Side-chain swaps in a nanobody designed against UPF0122 protein GX395_02525

The target was UPF0122 protein GX395_02525 from Bacillota, possibly a single domain of it.

Target sequence: MDDLARRALRYDFYGSLLTEKQRQYYDLYFQQDLSLGEISELQGISRTAVYDLLKRTDEALLQYEEKLGLVQKYLAGQAVFQELKQKLEALKEKTAVATGDHSGLNTEISDLWQQVGELLQKLEDSW

Starting nanobody, numbered sequentially along the chain: EVQLVESGGGVVQPGGSLRLSCVASRIDLMFVDVAWYRQTPGNQRDWLATIKHNGKTKYADSVKGRFTVSRDNAKNTVYLQMNSLRPEDTALYYCRDDFDGYWGQGTLVTVSS

All structures and binding effects here are computed estimates that only experiments could confirm.

In round 1, the binder bearing Phe99Tyr was predicted to hold the target better than the starting design. Both rings packed from CDR3 against the target's Leu36, Thr48 and Tyr51, so the local contacts did not explain the gain, although binder Asp28 picked up a salt bridge to target Lys55. This variant became the baseline.

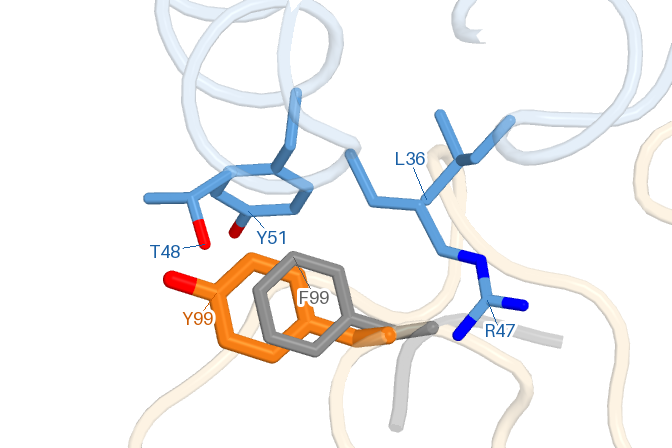
Phe99Tyr beside target Leu36, Arg47, Thr48 and Tyr51, with the old side chain in gray, the new in orange and target residues in blue. The close-ups each come from a single predicted structure, whose polar contacts are dashed; the discussion ignores those that don't recur across predictions.

With Asp98Thr/Tyr99Phe in place in round 2, the binder was predicted to fall far short of the baseline. In CDR3, Asp98 had only brushed the target's Ser35, Leu36 and Arg47. Thr98 and Phe99 both made backbone hydrogen bonds to Arg47, and Phe99 retained the ring packing. The pair removed a negative charge and undid the earlier gain, but their shares of the loss could not be separated.

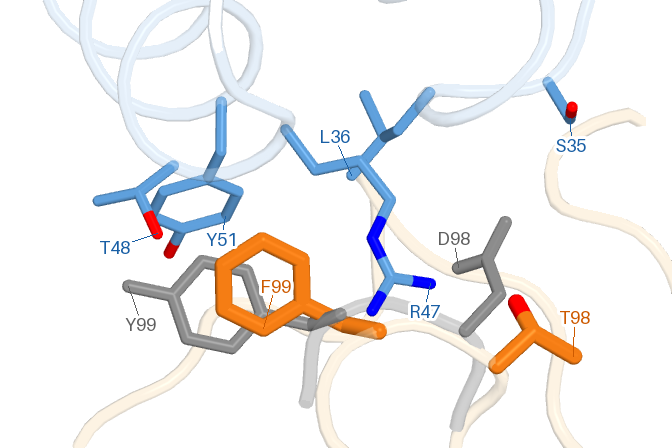
Asp98Thr/Tyr99Phe near target Ser35, Leu36, Arg47, Thr48 and Tyr51.

For Asp98Ile in round 3, predicted binding was down. The isoleucine found no stable contact. Binder Asp97 gained a salt bridge to target Arg47, but in CDR1, Phe31 lost the target's Asp58 and Val32 lost Tyr29 and Tyr51. The effect thus reached beyond the altered loop.

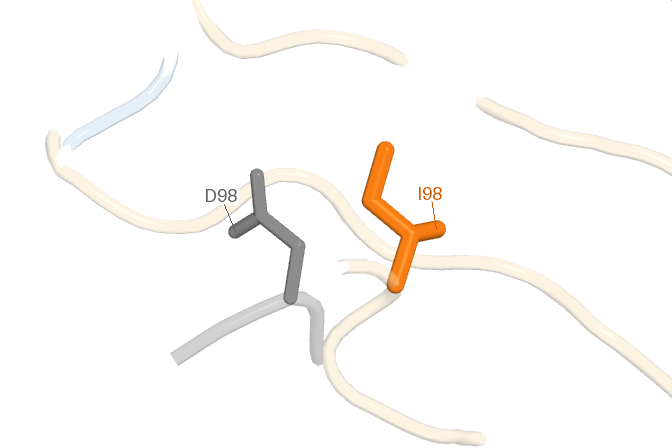
Asp98Ile, with the old binder laid onto the new pose and no target residue close enough to draw.

With Asp98Ser applied in round 4, binding was expected to be reduced. Ser98 made a backbone hydrogen bond to target Arg47, while binder Val32 lost its packing on target Tyr51. A small polar group was apparently no substitute for the carboxylate.

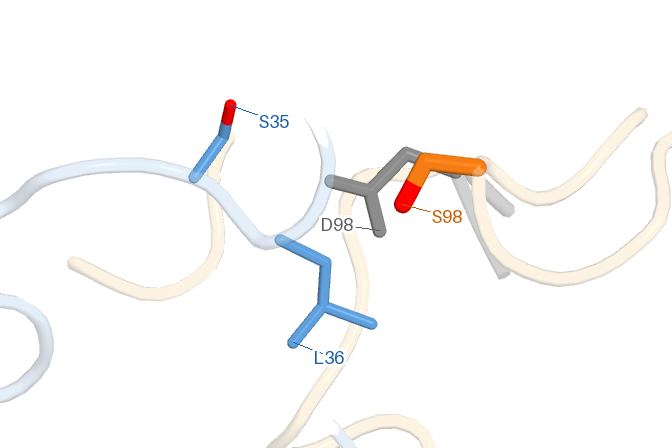
Asp98Ser near target Ser35 and Leu36.

In round 5, the binder bearing Asp98Asn was predicted to bind far worse than the baseline, despite a backbone hydrogen bond from Asn98 to target Arg47. Asparagine keeps the shape of aspartate without its charge. Since every neutral replacement lost ground, the charge probably mattered, perhaps through attraction to Arg47 or by shaping the loop. Asp98 was retained.

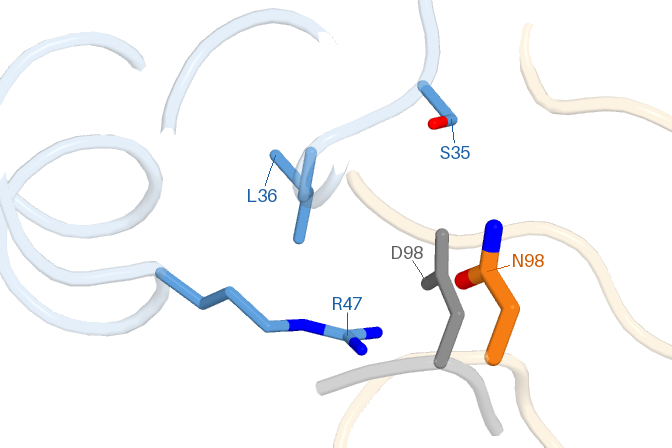
Asp98Asn near target Ser35, Leu36 and Arg47.

With Met30Ile/Lys52Arg in round 6, the binder appeared in the model to outbind the baseline. Ile30 in CDR1, like the methionine, only skimmed the target around Tyr29 and Phe30. In CDR2, Lys52 had been in marginal contact with target Asp33, whereas Arg52 hydrogen-bonded to its backbone. A guanidinium group plausibly suits this acidic loop, but neither swap was tested alone. Both were carried forward.

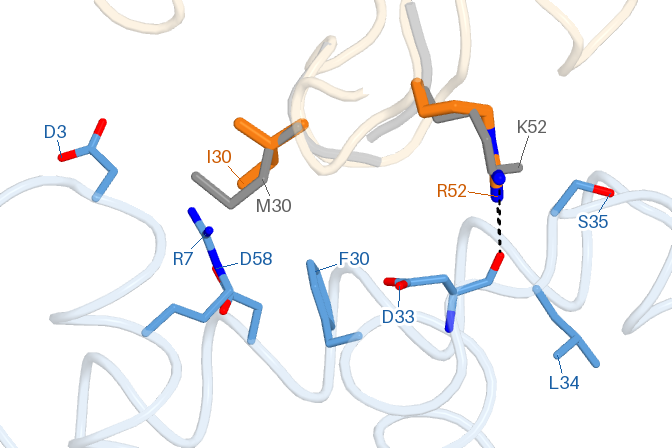
Met30Ile/Lys52Arg near target Arg7, Phe30, Asp33, Leu34 and Ser35.

For Asn54Lys in round 7, predicted binding was flat. Asn54 in CDR2 had hydrogen-bonded to target Asp33. The lysine instead bonded to the backbone of target Phe30 and packed on Phe30 and Asp33, while binder His53 took up a hydrogen bond to Asp33. The exchange seemed an even one and was not kept.

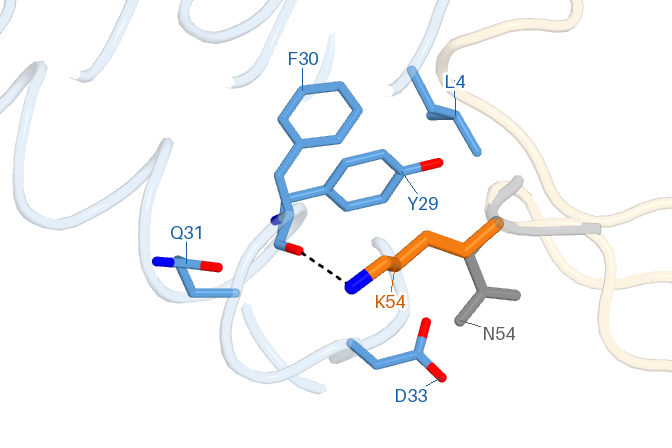
Asn54Lys near target Leu4, Tyr29, Phe30 and Asp33.

With Asp33Glu applied to the binder's CDR1 in round 8, binding was expected to be maintained. Either acid merely grazed target Ser35, so the extra length apparently made little difference. The baseline was unchanged.

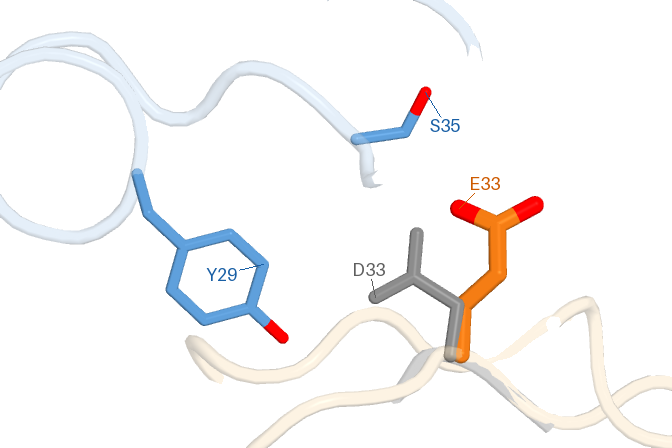
Binder Asp33Glu near target Tyr29 and Ser35.

In round 9, the binder bearing Phe31Glu/Tyr99Ile was predicted to hold the target far less well than the baseline. Phe31 had packed against the target's Phe30, Tyr51, Leu54, Lys55 and Asp58. Glu31 traded this for salt bridges to Arg7 and Lys55 and sat close to the like charge of Asp58, while Ile99 no longer packed on Leu36. The new ion pairs apparently could not repay the loss of the rings.

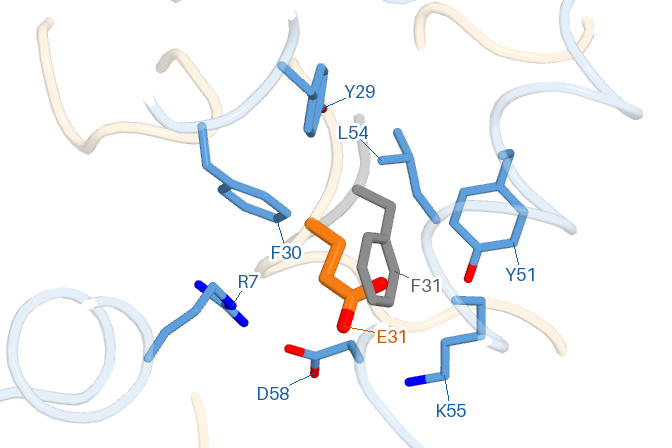
Phe31Glu among target Arg7, Phe30, Tyr51, Leu54, Lys55 and Asp58.

With Ile30Val/Asp33Asn in round 10, the binder was predicted to underperform the baseline. Val30 packed on target Arg7 and Phe30 and made a backbone hydrogen bond to Tyr29, improving on the glancing contacts of Ile30. Binder Asn33 still only brushed target Ser35. These contacts did not account for the decline, and the lost charge at binder position 33 was only a possible cause.

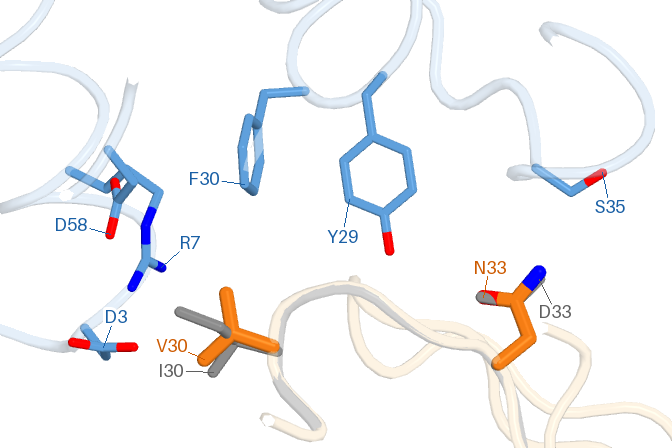
Ile30Val/Asp33Asn near target Arg7, Tyr29, Phe30 and Ser35.

For Phe31Tyr/Val32Leu in round 11, computed binding was level with the baseline. Both positions kept their backbone hydrogen bonds to target Tyr29. Tyr31 still packed on the target's Tyr51, Leu54 and Lys55 but gave up Phe30 and Asp58, and Leu32 lost the valine's packing on Tyr51. A new hydrogen bond from binder Tyr99 to target Thr48 may have compensated. The pair was not adopted.

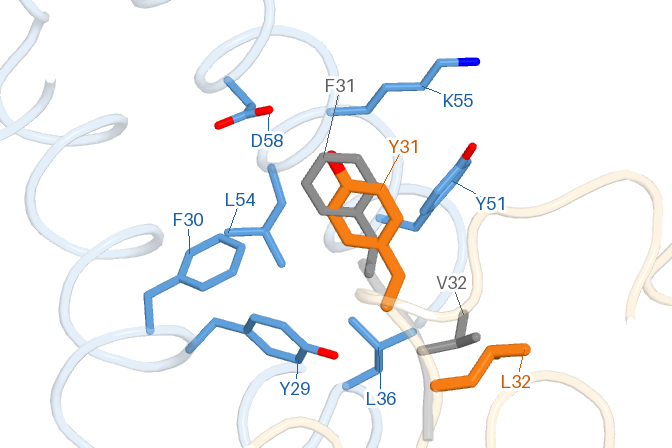
Phe31Tyr/Val32Leu near target Tyr29, Phe30, Tyr51, Leu54 and Lys55.

With Phe31Glu applied alone in round 12, predicted binding was sharply reduced. The variant could not be placed reliably on the target, so its contacts could not be read. This swap was enough to cause a large loss, probably because it put a charge where a ring had covered a largely nonpolar patch.

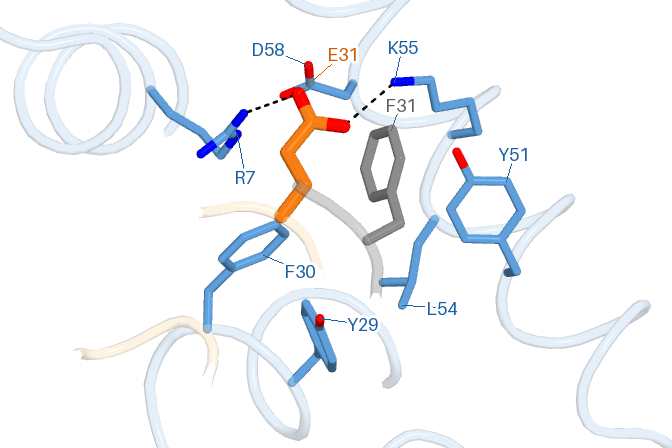
Phe31Glu with target Tyr29, Phe30, Tyr51, Leu54, Lys55 and Asp58.

In round 13, the binder bearing Tyr99Arg was predicted to bind better than the baseline. Arg99 preserved the packing on the target's Leu36, Thr48 and Tyr51 and extended it to Arg47. Binder Asp98 now packed on Leu36, and Arg52 formed a salt bridge with target Asp33. Arginine's long chain and flat end can pack much as a ring does, so reach may have counted for more than charge. This became the new baseline.

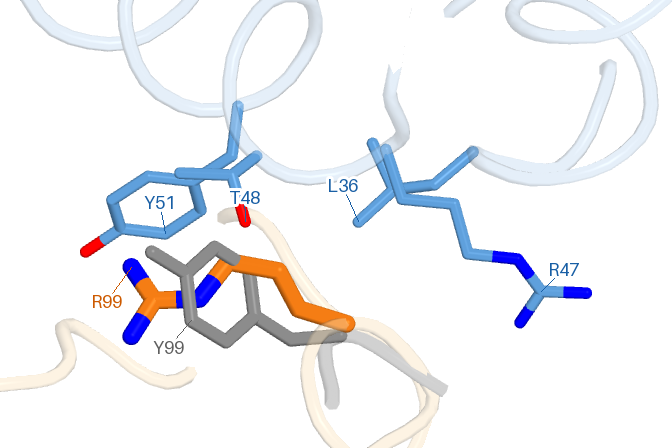
Tyr99Arg against target Leu36, Arg47, Thr48 and Tyr51.

With Val32Leu alone in round 14, the binder was predicted to trail the baseline by a wide margin. Val32 had packed on target Tyr51 and made a backbone hydrogen bond to Tyr29, whereas Leu32 only grazed Tyr29. The salt bridge from binder Lys56 to target Asp33 also disappeared. Leucine had been tolerated alongside Tyr31 and Tyr99, so its cost seemed to depend on the surrounding residues.

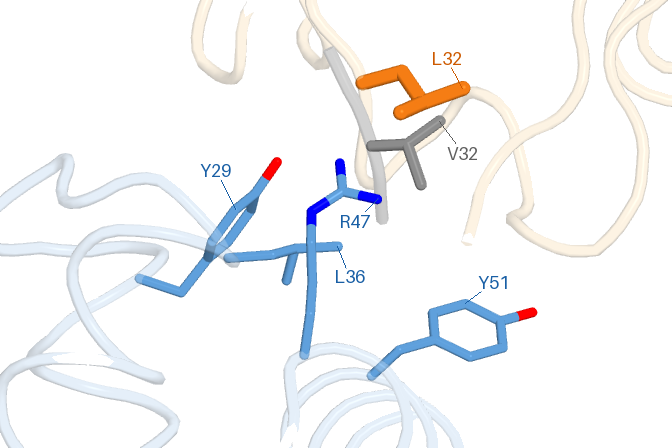
Val32Leu near target Tyr29, Leu36, Arg47 and Tyr51.

For Phe31Ile in round 15, predicted binding was down. Ile31 kept the backbone hydrogen bond to target Tyr29 and the packing on Tyr51, Leu54 and Lys55, but lost Phe30 and Asp58. Binder Arg99 also lost target Leu36. Tyr31 had made the same contacts as Ile31 in a variant that held level, suggesting that a broad ring contributes more than hydrophobicity alone.

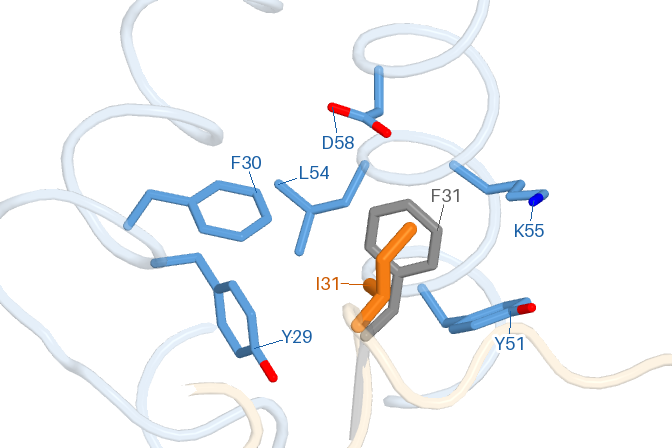
Phe31Ile among target Tyr29, Phe30, Tyr51, Leu54 and Lys55.

With Asp28Gly/Phe31Lys applied in round 16, binding was expected to be greatly reduced. Asp28 in CDR1 had made a backbone hydrogen bond to target Tyr51, but the variant had no trustworthy binding mode to compare. A charge at position 31 was again a likely culprit, although glycine may also have loosened the loop.

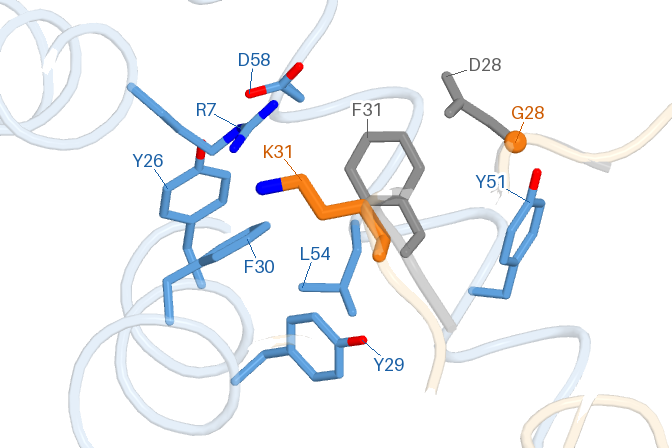
Asp28Gly/Phe31Lys laid onto the earlier design's pose, near target Tyr29, Phe30, Tyr51, Leu54 and Asp58.

In round 17, the binder bearing Lys58Ile/Arg99Phe was predicted to bind less well than the baseline. Neither side chain at binder position 58 in CDR2 engaged the target steadily. Phe99 lacked the arginine's packing on target Arg47, and binder Val32 and Asp98 lost their packing on target Tyr51 and Leu36, respectively. This pointed to position 99, though an indirect effect of Ile58 could not be excluded.

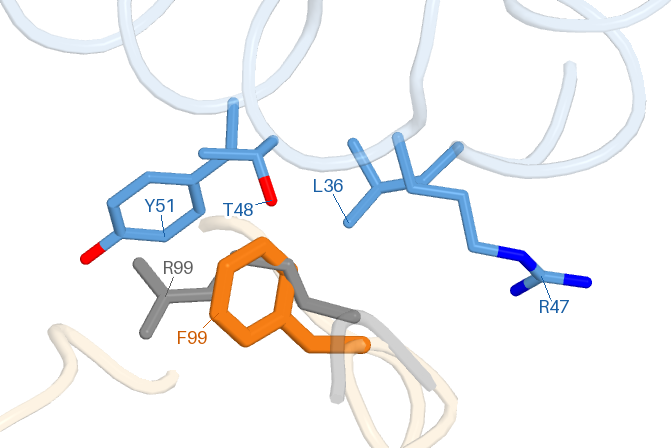
Arg99Phe beside target Leu36, Arg47, Thr48 and Tyr51.

With Asn54Asp in round 18, the binder appeared in the model to underperform the baseline. Asp54 still packed on target Leu4 but lost the hydrogen bond to target Asp33. The pose shifted, and binder Val32 lost its hold on target Tyr29 and Tyr51. Asparagine and lysine can donate hydrogen bonds, whereas aspartate would be expected to repel the target's acid.

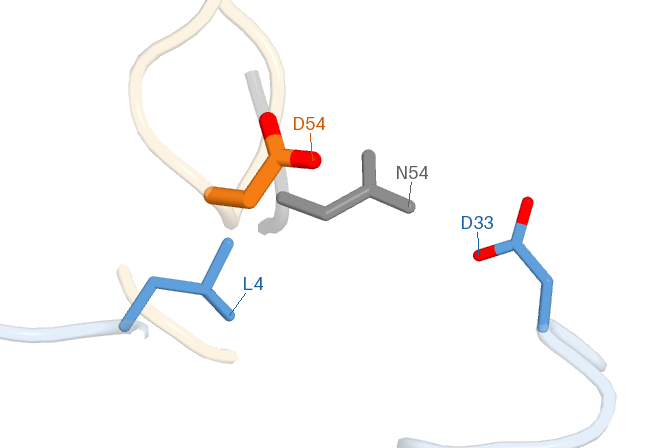
Asn54Asp near target Leu4 and Asp33.

For Ile30Arg/Arg99Tyr in round 19, computed binding was down. Arg30 replaced a light nonpolar contact with a positive charge close to target Arg7. Tyr99 packed on the target's Thr48 and Tyr51 but not on Leu36 or Arg47. Repulsion and the reversal of an earlier gain could both have contributed.

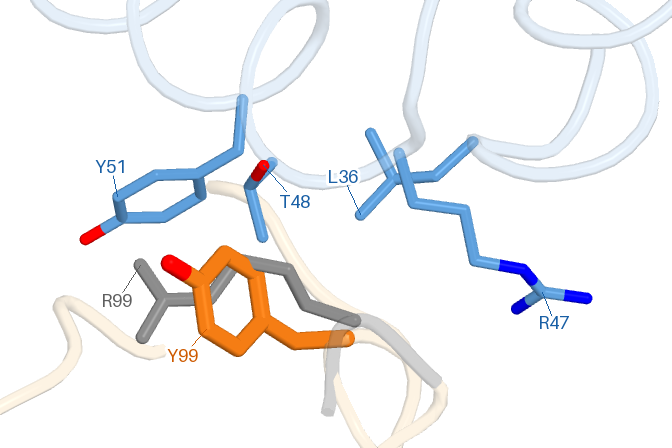
Arg99Tyr beside target Leu36, Arg47, Thr48 and Tyr51.

The best design was that of round 13, which differed from the start by Met30Ile/Lys52Arg/Phe99Arg. It was predicted to bind far better than the starting nanobody, with moderate confidence in the modelled interface.

Final sequence: EVQLVESGGGVVQPGGSLRLSCVASRIDLIFVDVAWYRQTPGNQRDWLATIRHNGKTKYADSVKGRFTVSRDNAKNTVYLQMNSLRPEDTALYYCRDDRDGYWGQGTLVTVSS

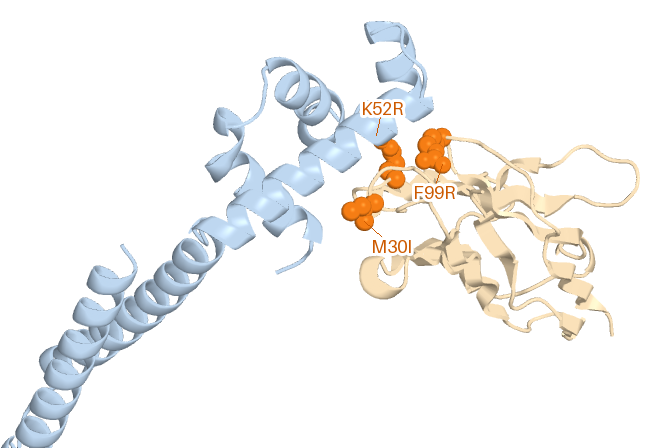
The final complex, with the target in pale blue, the binder in pale orange and side chains that differ from the start as orange spheres.

Overall, the predictions favored an aromatic ring at binder position 31, covering the helical surface around the target's Phe30, Tyr51 and Leu54, with a compact valine at 32 against Tyr29 and Tyr51. In CDR2 they favored positive or hydrogen-bond-donating side chains around target Asp33, supplied by Arg52, Asn54 and Lys56, although Arg52 was introduced only together with Ile30. In CDR3 they favored aspartate at 98 and arginine at 99, the latter spanning the target's Leu36, Arg47, Thr48 and Tyr51. They disfavored a charged or aliphatic residue at 31, a neutral one at 98, an acid at 54, leucine at 32 alongside Phe31 and Arg99, and possibly a positive charge at 30, near target Arg7.